The target is a PqqD family protein from Azohydromonas; the binder is a 67-residue miniprotein.

Target sequence: MGTTSPGSPGMIVREVDGELLVLDTASNHIHQLNRTASIVWRMCREGADPPAIAAALAADFTVDEALALADVQQTLQQLASLNLLSARA

Starting binder sequence: MKKRYFYIISIQAEANNAKEAIKKFKEIKEEMKKLDKDFLFSLEIKAEDEEELEEVFEEIEEILKKN

The predicted pose of the binder on its target:
């Protein structure tokens, strides 16, 4: 069964080649998350904390784990400010 | 084999209509290619109605599918 992941009312989420495109009609915003930003968002929704997300990035990408952690924390702060972390599963 | 990592930057922009929204989206994508950065891009669109907003969304999705 093919399913579209439903978002909150007024929010539509599309996946294009592993990246996310989000329409938020309540705030008139369109957001685009590229591959690593999409990973951060998905792992956060799955319950991972910032250190776990950083470890996953450092395992798959050429990045120091401490630098990945700083990047993750900044990205999560931005996602929260844009109301992207309250999206329904 | 580890993949090349691009640091994530947050880019926020505003557009006054659908045409400007598409133009800004394309410009940001081209600039990000030049800078080797990953990004969280957020675009607020002062659309006349929800239909205009959905049309921009559909066009942006098409651009991403072709790239």
């Amino acid at each position: 069964m093919g399913t579209t992941s439903p978002g909150s009312p007024g929010m539509i989420v599309r996946e294009v080649d592993g990246e996310l495109l989000v329409l938020d009609t309540a705030s008139n915003h369109i957001h685009q998350l590229n591959r690593t930003a999409s990973i951060v968002w998905r792992m956060c929704r799955e319950g991972a904390d910032p250190p776990a997300i950083a470890a996953a990035l450092a395992a798959d990408f050429t990045v120091d784990e401490a630098l990945a952690l700083a990047d993750v924390q900044q990205t999560l702060q931005q996602l929260a400010s844009l109301n992207l972390l309250s999206a329904r599963a | 084999m580890k993949k090349r990592y691009f640091y994530i930057i947050s880019i926020q922009a505003e557009a006054n209509n659908a045409k400007e929204a598409i133009k800004k989206f394309k410009e940001i994508k081209e600039e990000m290619k030049k800078l080797d950065k990953d990004f969280l891009f957020s675009l607020e669109i002062k659309a006349e109605d929800e239909e205009e907003l959905e049309e921009v969304f559909e066009e942006i999705e098409e651009i991403l599918k072709k790239n």

Structures and outcomes alike are computed, not measured: the effect of each sequence change was inferred from how favorably a structure prediction model rated the interface.

The first design, built on the starting binder, carried Y7G/F39V/S42Y. Affinity annotation (Y7G/F39V/S42Y): predicted decline from the best design so far. In the loop before binder strand 2, F39 had packed on the target's Q32 and N34 and paired with N34 through its backbone; V39 kept only backbone H-bonds, to N34 and T36. In strand 2, S42 had H-bonded to target H31, whereas Y42 reached Q78, L33 and L82. Loop residue 7 only grazed D71 either way. The smaller V39 probably covered less of the target, but the three substitutions cannot be separated. The starting binder stayed the reference.

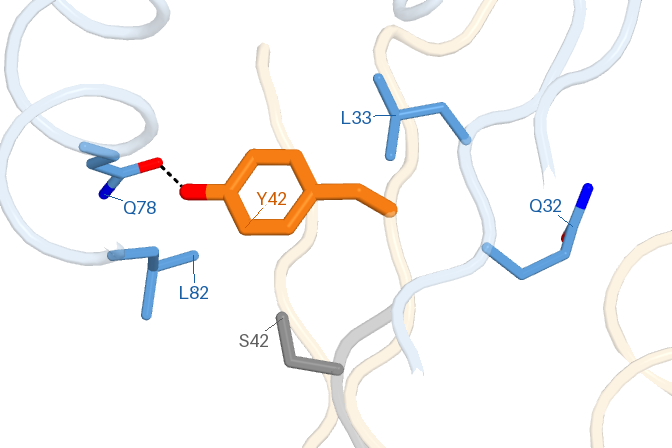
Close-up of S42Y with the target's Q32, L33, Q78 and L82 in blue, the new side chain in orange and the old one in gray, the old binder laid onto the new pose. Each close-up shows one of several predicted models, with close polar atoms joined by dashes; the text goes by what most predictions agree on, which may be fewer bonds.

The next design took I8K/D38E/F41Y/I45Q. Variant I8K/D38E/F41Y/I45Q, scored against the target: a large predicted loss in affinity. Loop residue I8 had packed on the target's T36, A37, D71 and T75, and its backbone had bonded to D71; K8 held no steady contact. E38, also in a loop, kept an H-bond to N34 but lost T36. In strand 2, Y41 and Q45 kept their backbone pairing with Q32 and N28, though Q45 gave up I45's packing on I30. Charged or polar side chains probably suit the nonpolar parts of these two sites poorly. Nothing was carried forward.

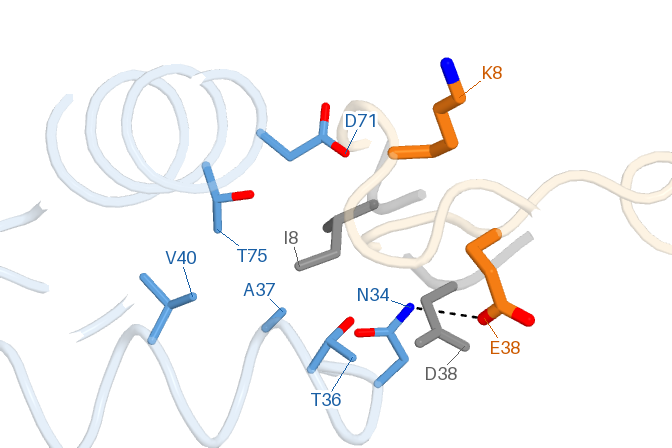
Close-up of I8K and D38E, with target residues N34, T36, A37, V40, D71 and T75.

Next came D38E/S42N/I45Y. Carrying D38E/S42N/I45Y, the binder was predicted to bind far worse than the best design so far. D38 had H-bonded to the target's N34 and T36; E38 only brushed N34 and R35. N42 kept the H-bond to H31 and the packing on L82. Y45 lost both the backbone pairing with N28 and the contact with I30. The larger tyrosine may not fit where I45 sat, though the longer acid at 38 could share the blame. The starting binder remained the reference.

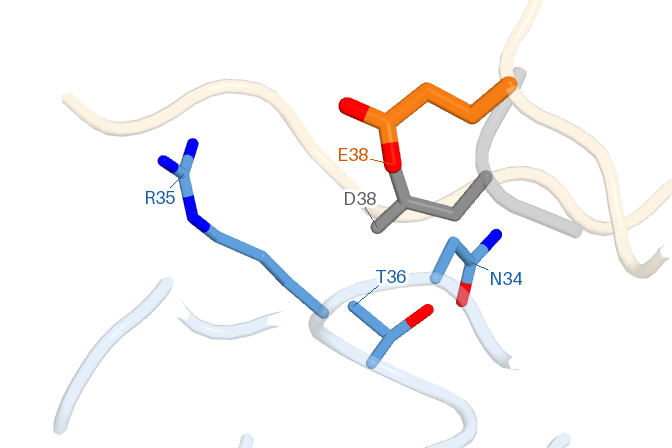
Close-up of D38E, with target residues N34, R35 and T36.

K3E was then tried alone. Affinity annotation (K3E): no predicted departure from the best design so far. K3 lies in the binder's first loop, where its backbone pairs with the target's D60 and T62 and it packs on F61. E3 kept all of that and added a salt bridge with R35, as opposite charges would allow. The contacts do not show why this extra bridge brought no gain. The substitution was not kept.

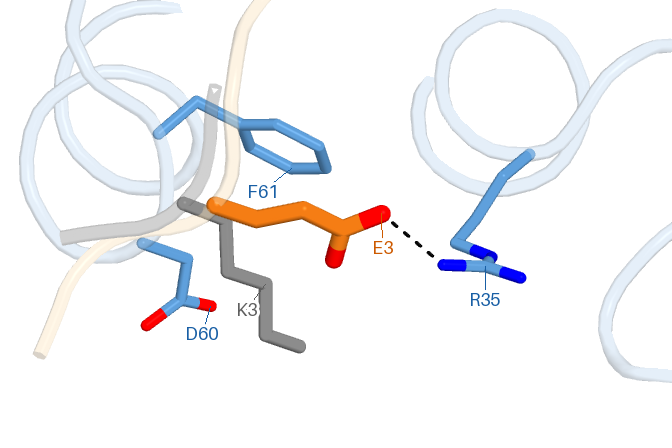
Close-up of K3E, with target residues R35, D60 and F61.

S42K, in strand 2, was also a single substitution. Variant S42K, scored against the target: a predicted loss in affinity. The small S42 had H-bonded to the target's H31 and touched L82. K42 lay against H29 and H31 without the H-bond and left L82. Away from the substitution, I8 lost its contacts with T36 and D71. A long, charged side chain seems a poor replacement for a short hydroxyl here. S42 was retained.

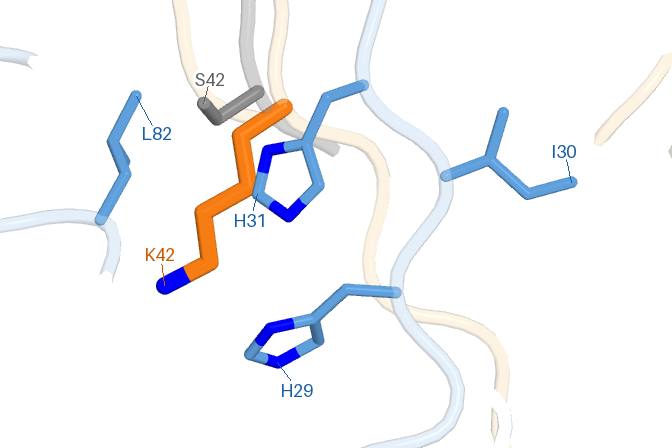
Close-up of S42K, with target residues H29, I30, H31 and L82.

The following design combined Y7S/S10I/D38K/S42G. Carrying Y7S/S10I/D38K/S42G, the binder was predicted to bind worse than the best design so far. In strand 1, S10 had H-bonded to the target's Q78; I10 could only pack on it. K38 merely grazed N34, losing D38's H-bonds to N34 and T36, and G42 lost the one to H31. S7, like Y7, just touched D71. The shared loss of polar partners may explain the decline, without showing which substitution mattered most. None was carried forward.

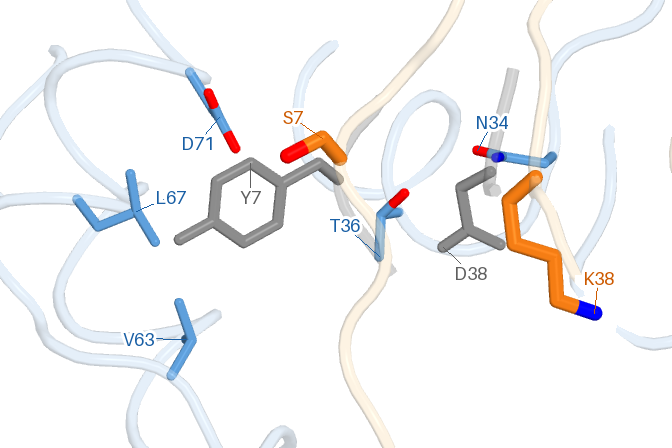
Close-up of D38K and Y7S, with target residues N34, T36, V63, L67 and D71.

F57I changed one residue in helix 2. Affinity annotation (F57I): predicted decline from the best design so far. F57 had packed on the target's I12, R14, L21, V22, L23 and I30, a broad and mostly nonpolar patch. I57 reached only L21 and L23. Isoleucine is also nonpolar but smaller, so it probably left part of the patch uncovered. Farther off, D38 lost T36 and F39 lost Q32. F57 stayed.

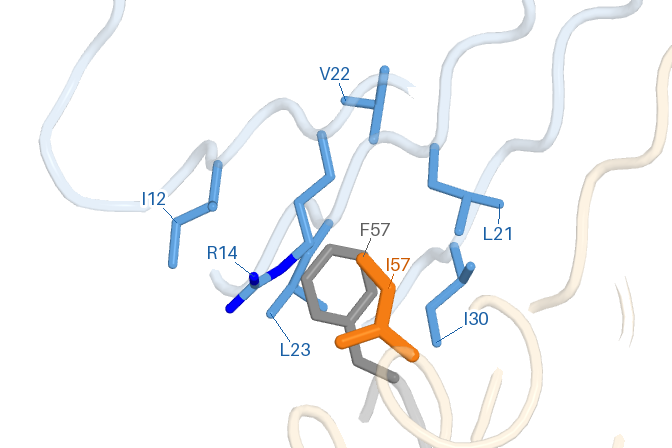
Close-up of F57I, with target residues I12, R14, L21, V22, L23 and I30.

Next was Y7L/F39H/I45N/F57D. Variant Y7L/F39H/I45N/F57D, scored against the target: a large predicted loss in affinity. The model could no longer place this binder on the target with any confidence, so no new contacts can be read. What was at stake was F39's packing and pairing at N34, I45's pairing with N28 and packing on I30, and F57's wide nonpolar contact. An acid at position 57 would be expected to sit badly against that patch, but four substitutions changed together. The reference did not move.

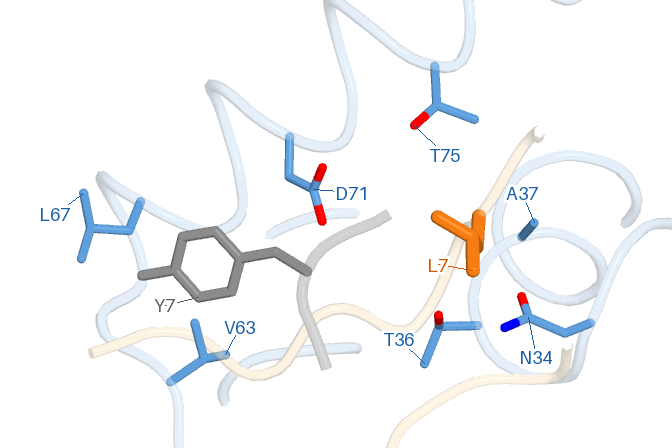
Close-up of Y7L, the variant laid onto the earlier design's pose, with target residues N34, T36, A37, V63, L67, D71 and T75.

The next design held K2E/F25Y/D38E/I60G. Carrying K2E/F25Y/D38E/I60G, the binder was predicted to bind worse than the best design so far. K2, in the first loop, had H-bonded to the backbone of the target's A58 and packed along A59 to T62; E2 made no steady contact. In helix 1, Y25 kept F25's packing on Q32 and added an H-bond. E38 kept only packing on N34, and in helix 2 G60 gave up I60's packing on L21 and I30. Repulsion between E2 and nearby D60, plus the missing side chain at 60, may have outweighed the gain at Y25. None was kept.

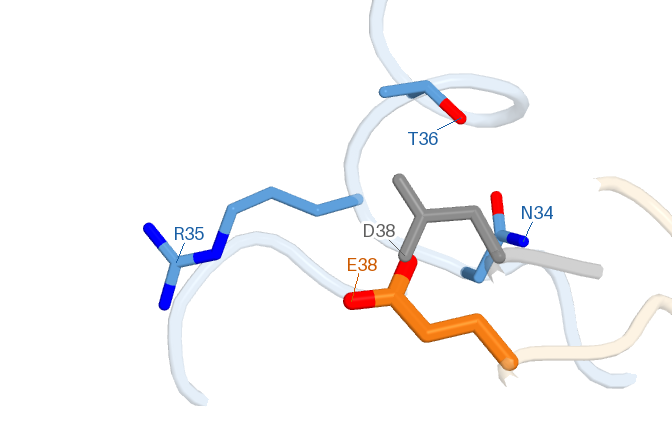
Close-up of D38E, with target residues N34, R35 and T36.

F25L/K37I/K65H followed. Affinity annotation (F25L/K37I/K65H): large predicted decline from the best design so far. L25, in helix 1, lost F25's packing on the target's Q32. Loop residue K37 had only brushed N34, and I37 did not even do that. H65, near the end of helix 2, grazed V16 just as K65 had. Elsewhere, I8 lost D71, while D38 lost its H-bond to T36 and sat near E19, a like charge. These changes seem too modest to explain so large a drop. The substitutions were dropped.

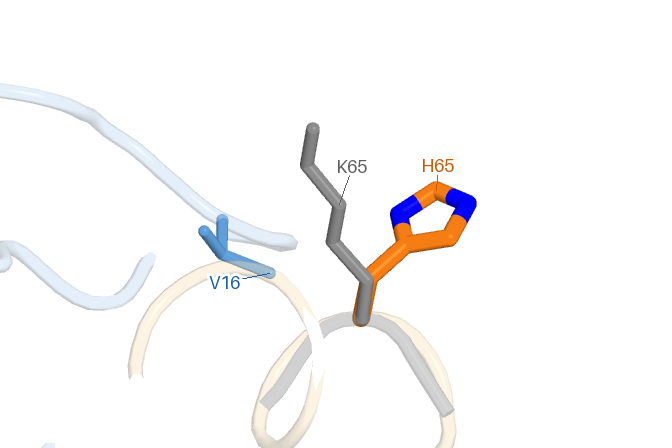
Close-up of K65H, with target residue V16.

F41Y/E50H/E61D touched strand 2 once and helix 2 twice. Variant F41Y/E50H/E61D, scored against the target: a predicted loss in affinity. Y41 kept the backbone pairing with the target's Q32 and added packing on it. H50 lost E50's contact with T25, while D61 kept the salt bridge with R14. At the other end, K2 lost its H-bond to the backbone of A58. The contacts do not say which substitution was responsible. The starting binder was still the reference.

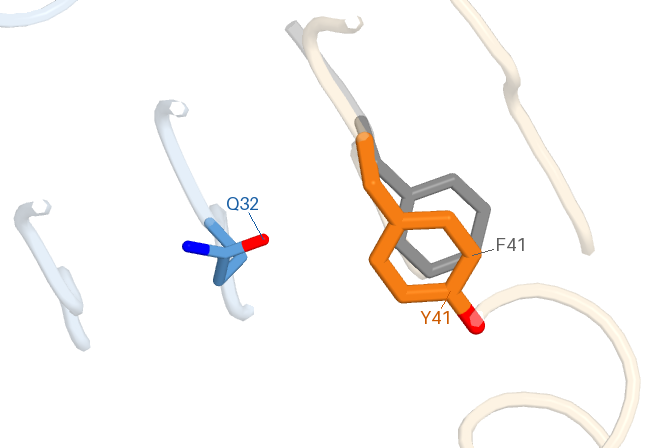
Close-up of F41Y, with target residue Q32.

F41V was tested alone in strand 2. Carrying F41V, the binder was predicted to bind better than the best design so far. V41 paired its backbone with the target's Q32 exactly as F41 had, and neither side chain made a steady contact of its own. Around it, K29 gained an H-bond to Q32, while D38 exchanged its contacts with T36 for a backbone H-bond to N34 and F39 left Q32. With gains and losses this mixed, the contacts do not explain the improvement. V41 was carried forward.

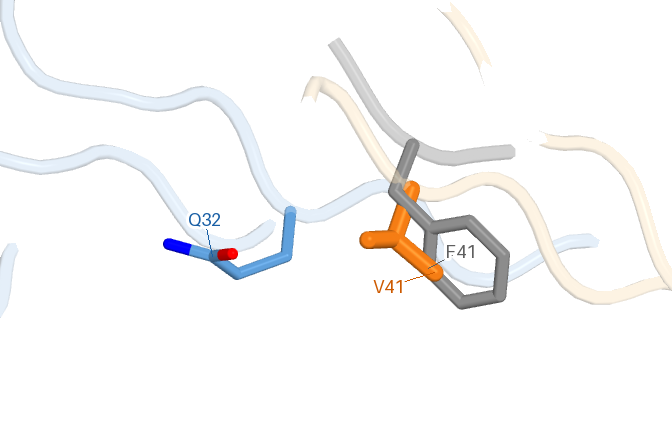
Close-up of F41V, with target residue Q32.

On that binder, R4P/F6E/I8F/L40N changed three loop residues and one in strand 2. Affinity annotation (R4P/F6E/I8F/L40N): predicted improvement over the best design so far. F8 packed on the target's A37, T75 and Q78 and kept the backbone H-bond to D71. The side chain of N40 H-bonded to the backbone of N34, though L40's contact with L82 was lost. E6 kept F6's backbone H-bond to T36, and P4 touched F61 only lightly. Nearby, Y5 gained L57 and D71. A larger nonpolar group at 8 and a polar one at 40 plausibly helped, but the credit cannot be divided. All four joined V41 in the new reference.

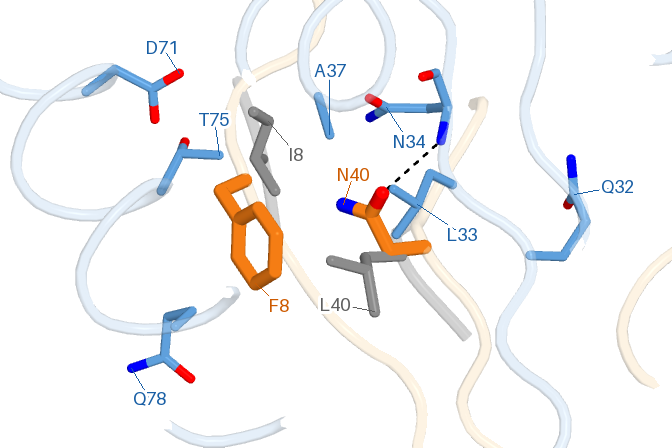
Close-up of I8F and L40N, with target residues Q32, L33, N34, A37, D71, T75 and Q78.

Y7W/D38N/E44L/L53Y came next. Variant Y7W/D38N/E44L/L53Y, scored against the target: a predicted loss in affinity. W7 packed on the target's V63 and D71 and gained a backbone H-bond to N34. L44, in strand 2, touched N28 as well as H29. In helix 2, Y53 gained an H-bond to N28 but left T25. N38 lost D38's backbone H-bond to N34, and E50 and E61 lost contacts with T25 and L21. Several new contacts thus came with a decline they do not explain. The reference was unchanged.

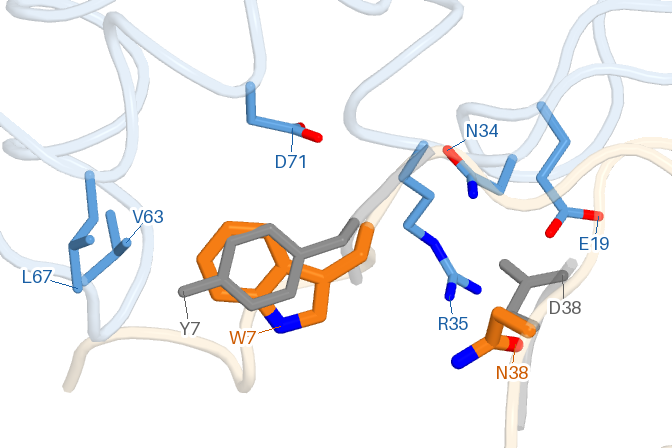
Close-up of Y7W and D38N, with target residues E19, N34, R35, V63, L67 and D71.

E44K reversed a charge in strand 2. Carrying E44K, the binder was predicted to bind like the best design so far. E44 and K44 both packed on the target's H29, and no other contact shifted. The sign of the charge therefore seems to matter little at this position. E44 was kept.

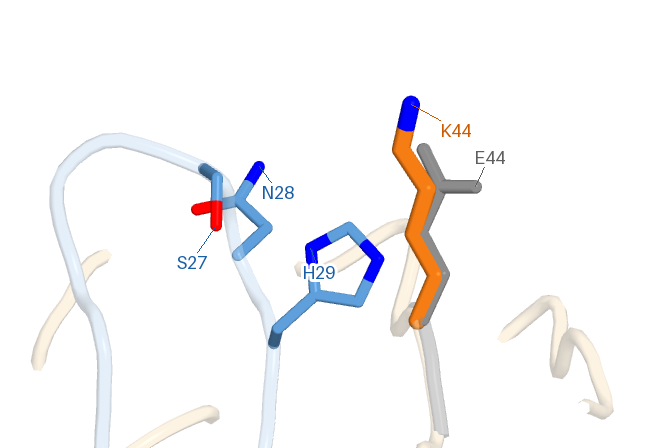
Close-up of E44K, with target residues S27, N28 and H29.

S10L/D38K/E61L then changed strand 1, a loop and helix 2. Affinity annotation (S10L/D38K/E61L): predicted improvement over the best design so far. S10 no longer had a steady contact in this binder; L10 packed on the target's L82. D38 had sat near E19, a like charge, whereas K38 formed a salt bridge with it and kept the backbone H-bond to N34. L61 gave up the salt bridge with R14 but still packed on R14 and L21. Replacing repulsion with attraction at E19 is a likely contributor, though the three were not separated. All three were carried forward.

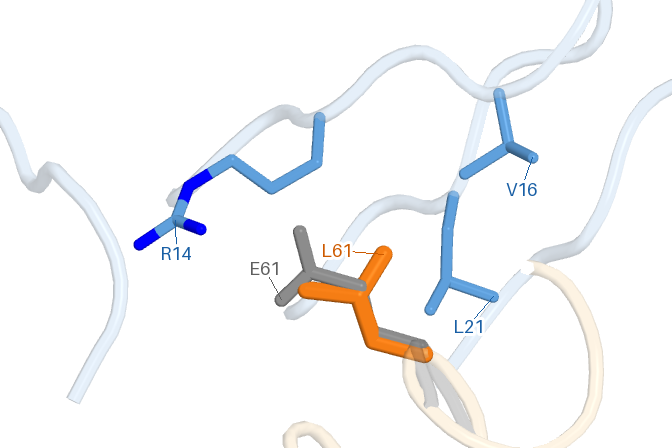
Close-up of E61L, with target residues R14, V16 and L21.

Y7G/V41F/E54K followed. Variant Y7G/V41F/E54K, scored against the target: a large predicted loss in affinity. By now Y7 packed on the target's L67 and D71; G7 kept only the backbone H-bond to N34. F41 still paired with Q32, and K54, in helix 2, grazed I12 and L23 much as E54 had grazed L23. Y5, E6 and F8 each lost a neighboring contact. Glycine has no side chain to cover L67, which may be part of the cause. Y7, V41 and E54 stayed.

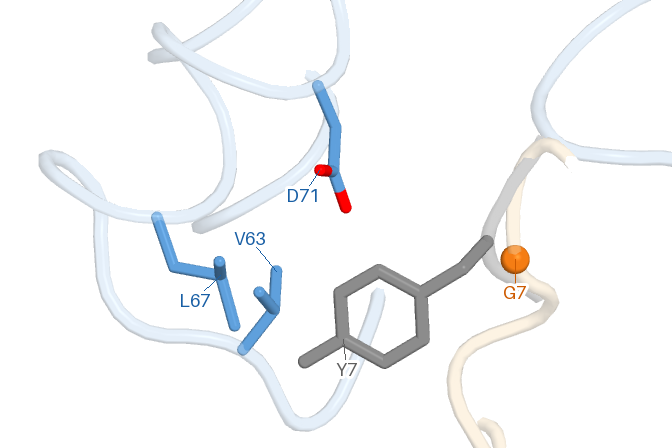
Close-up of Y7G, with target residues V63, L67 and D71.

The next design carried S42L/L43A/E58L. Carrying S42L/L43A/E58L, the binder was predicted to bind far worse than the best design so far. L42 packed on the target's H29 and H31 but lost the H-bond to H31. A43 kept its backbone pairing with I30. In helix 2, L58 lost E58's salt bridge with R14, the only one left there once residue 61 had become leucine. Losing these two polar links probably hurt, although the substitutions were not tested apart. None was kept.

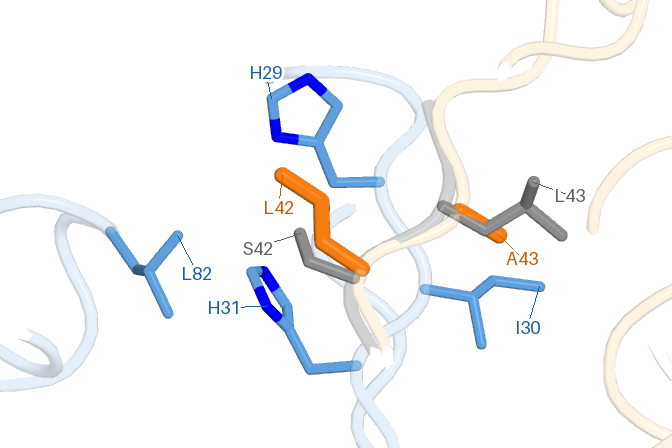
Close-up of S42L and L43A, with target residues H29, I30, H31 and L82.

L61V trimmed one side chain in helix 2. Affinity annotation (L61V): no predicted departure from the best design so far. V61 still packed on the target's R14 but no longer reached L21, as its smaller size would suggest. L53 picked up a contact with I30, which may have made up the difference. L61 was kept.

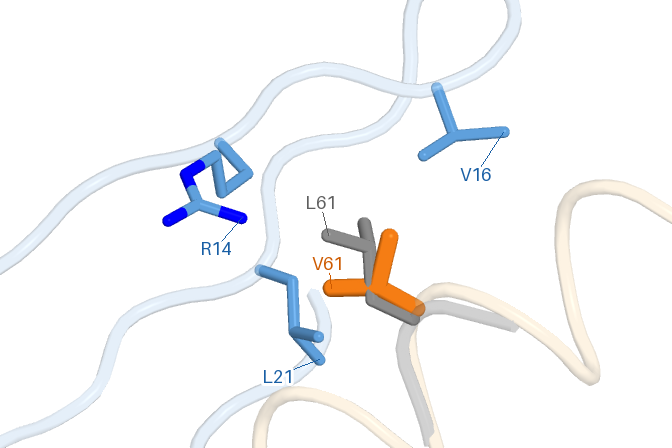
Close-up of L61V, with target residues R14, V16 and L21.

The overall best was therefore the design that added S10L/D38K/E61L to F41V and R4P/F6E/I8F/L40N. It was predicted to bind far better than the starting binder.

Final binder sequence: MKKPYEYFILIQAEANNAKEAIKKFKEIKEEMKKLDKKFNVSLEIKAEDEEELEEVFEEILEILKKN

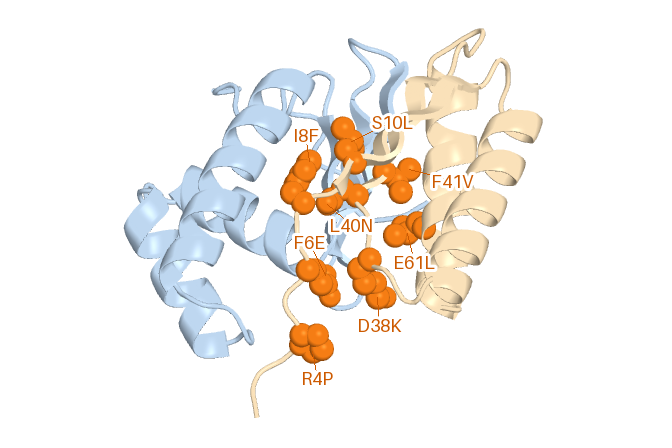
The whole final complex, target in pale blue and binder in pale orange, with the side chains that differ from the start shown as orange spheres.

The predictions favor a binder that lines strand 2 along the target's edge strand, its backbone at 41, 43 and 45 pairing with Q32, I30 and N28. Valine at 41 was favored over phenylalanine when tested alone. Position 42 wants a small polar side chain that can H-bond to H31: lysine alone lowered the prediction, and the other replacements appeared only in groups that declined. Position 45 seems to want isoleucine, with the same caution about groups.

In helix 2, position 57 needs a large nonpolar side chain, and phenylalanine was favored over isoleucine in a direct test. E58 offers R14 a salt bridge worth keeping, while leucine and valine were about equal at 61. In the loops, position 8 appears to want a nonpolar side chain, with phenylalanine part of an improved group. Lysine at 38 can pair with E19, but it also appeared in an earlier group that declined, so its value may depend on the surrounding sequence. Lysine at 2 and tyrosine at 7 are best left alone, since every design that changed them fell.

What to avoid is charge or lost bulk against the nonpolar patch at 57, and acids near E19. Added contacts alone are a poor guide: some designs gained them and were still predicted to bind no better, or worse.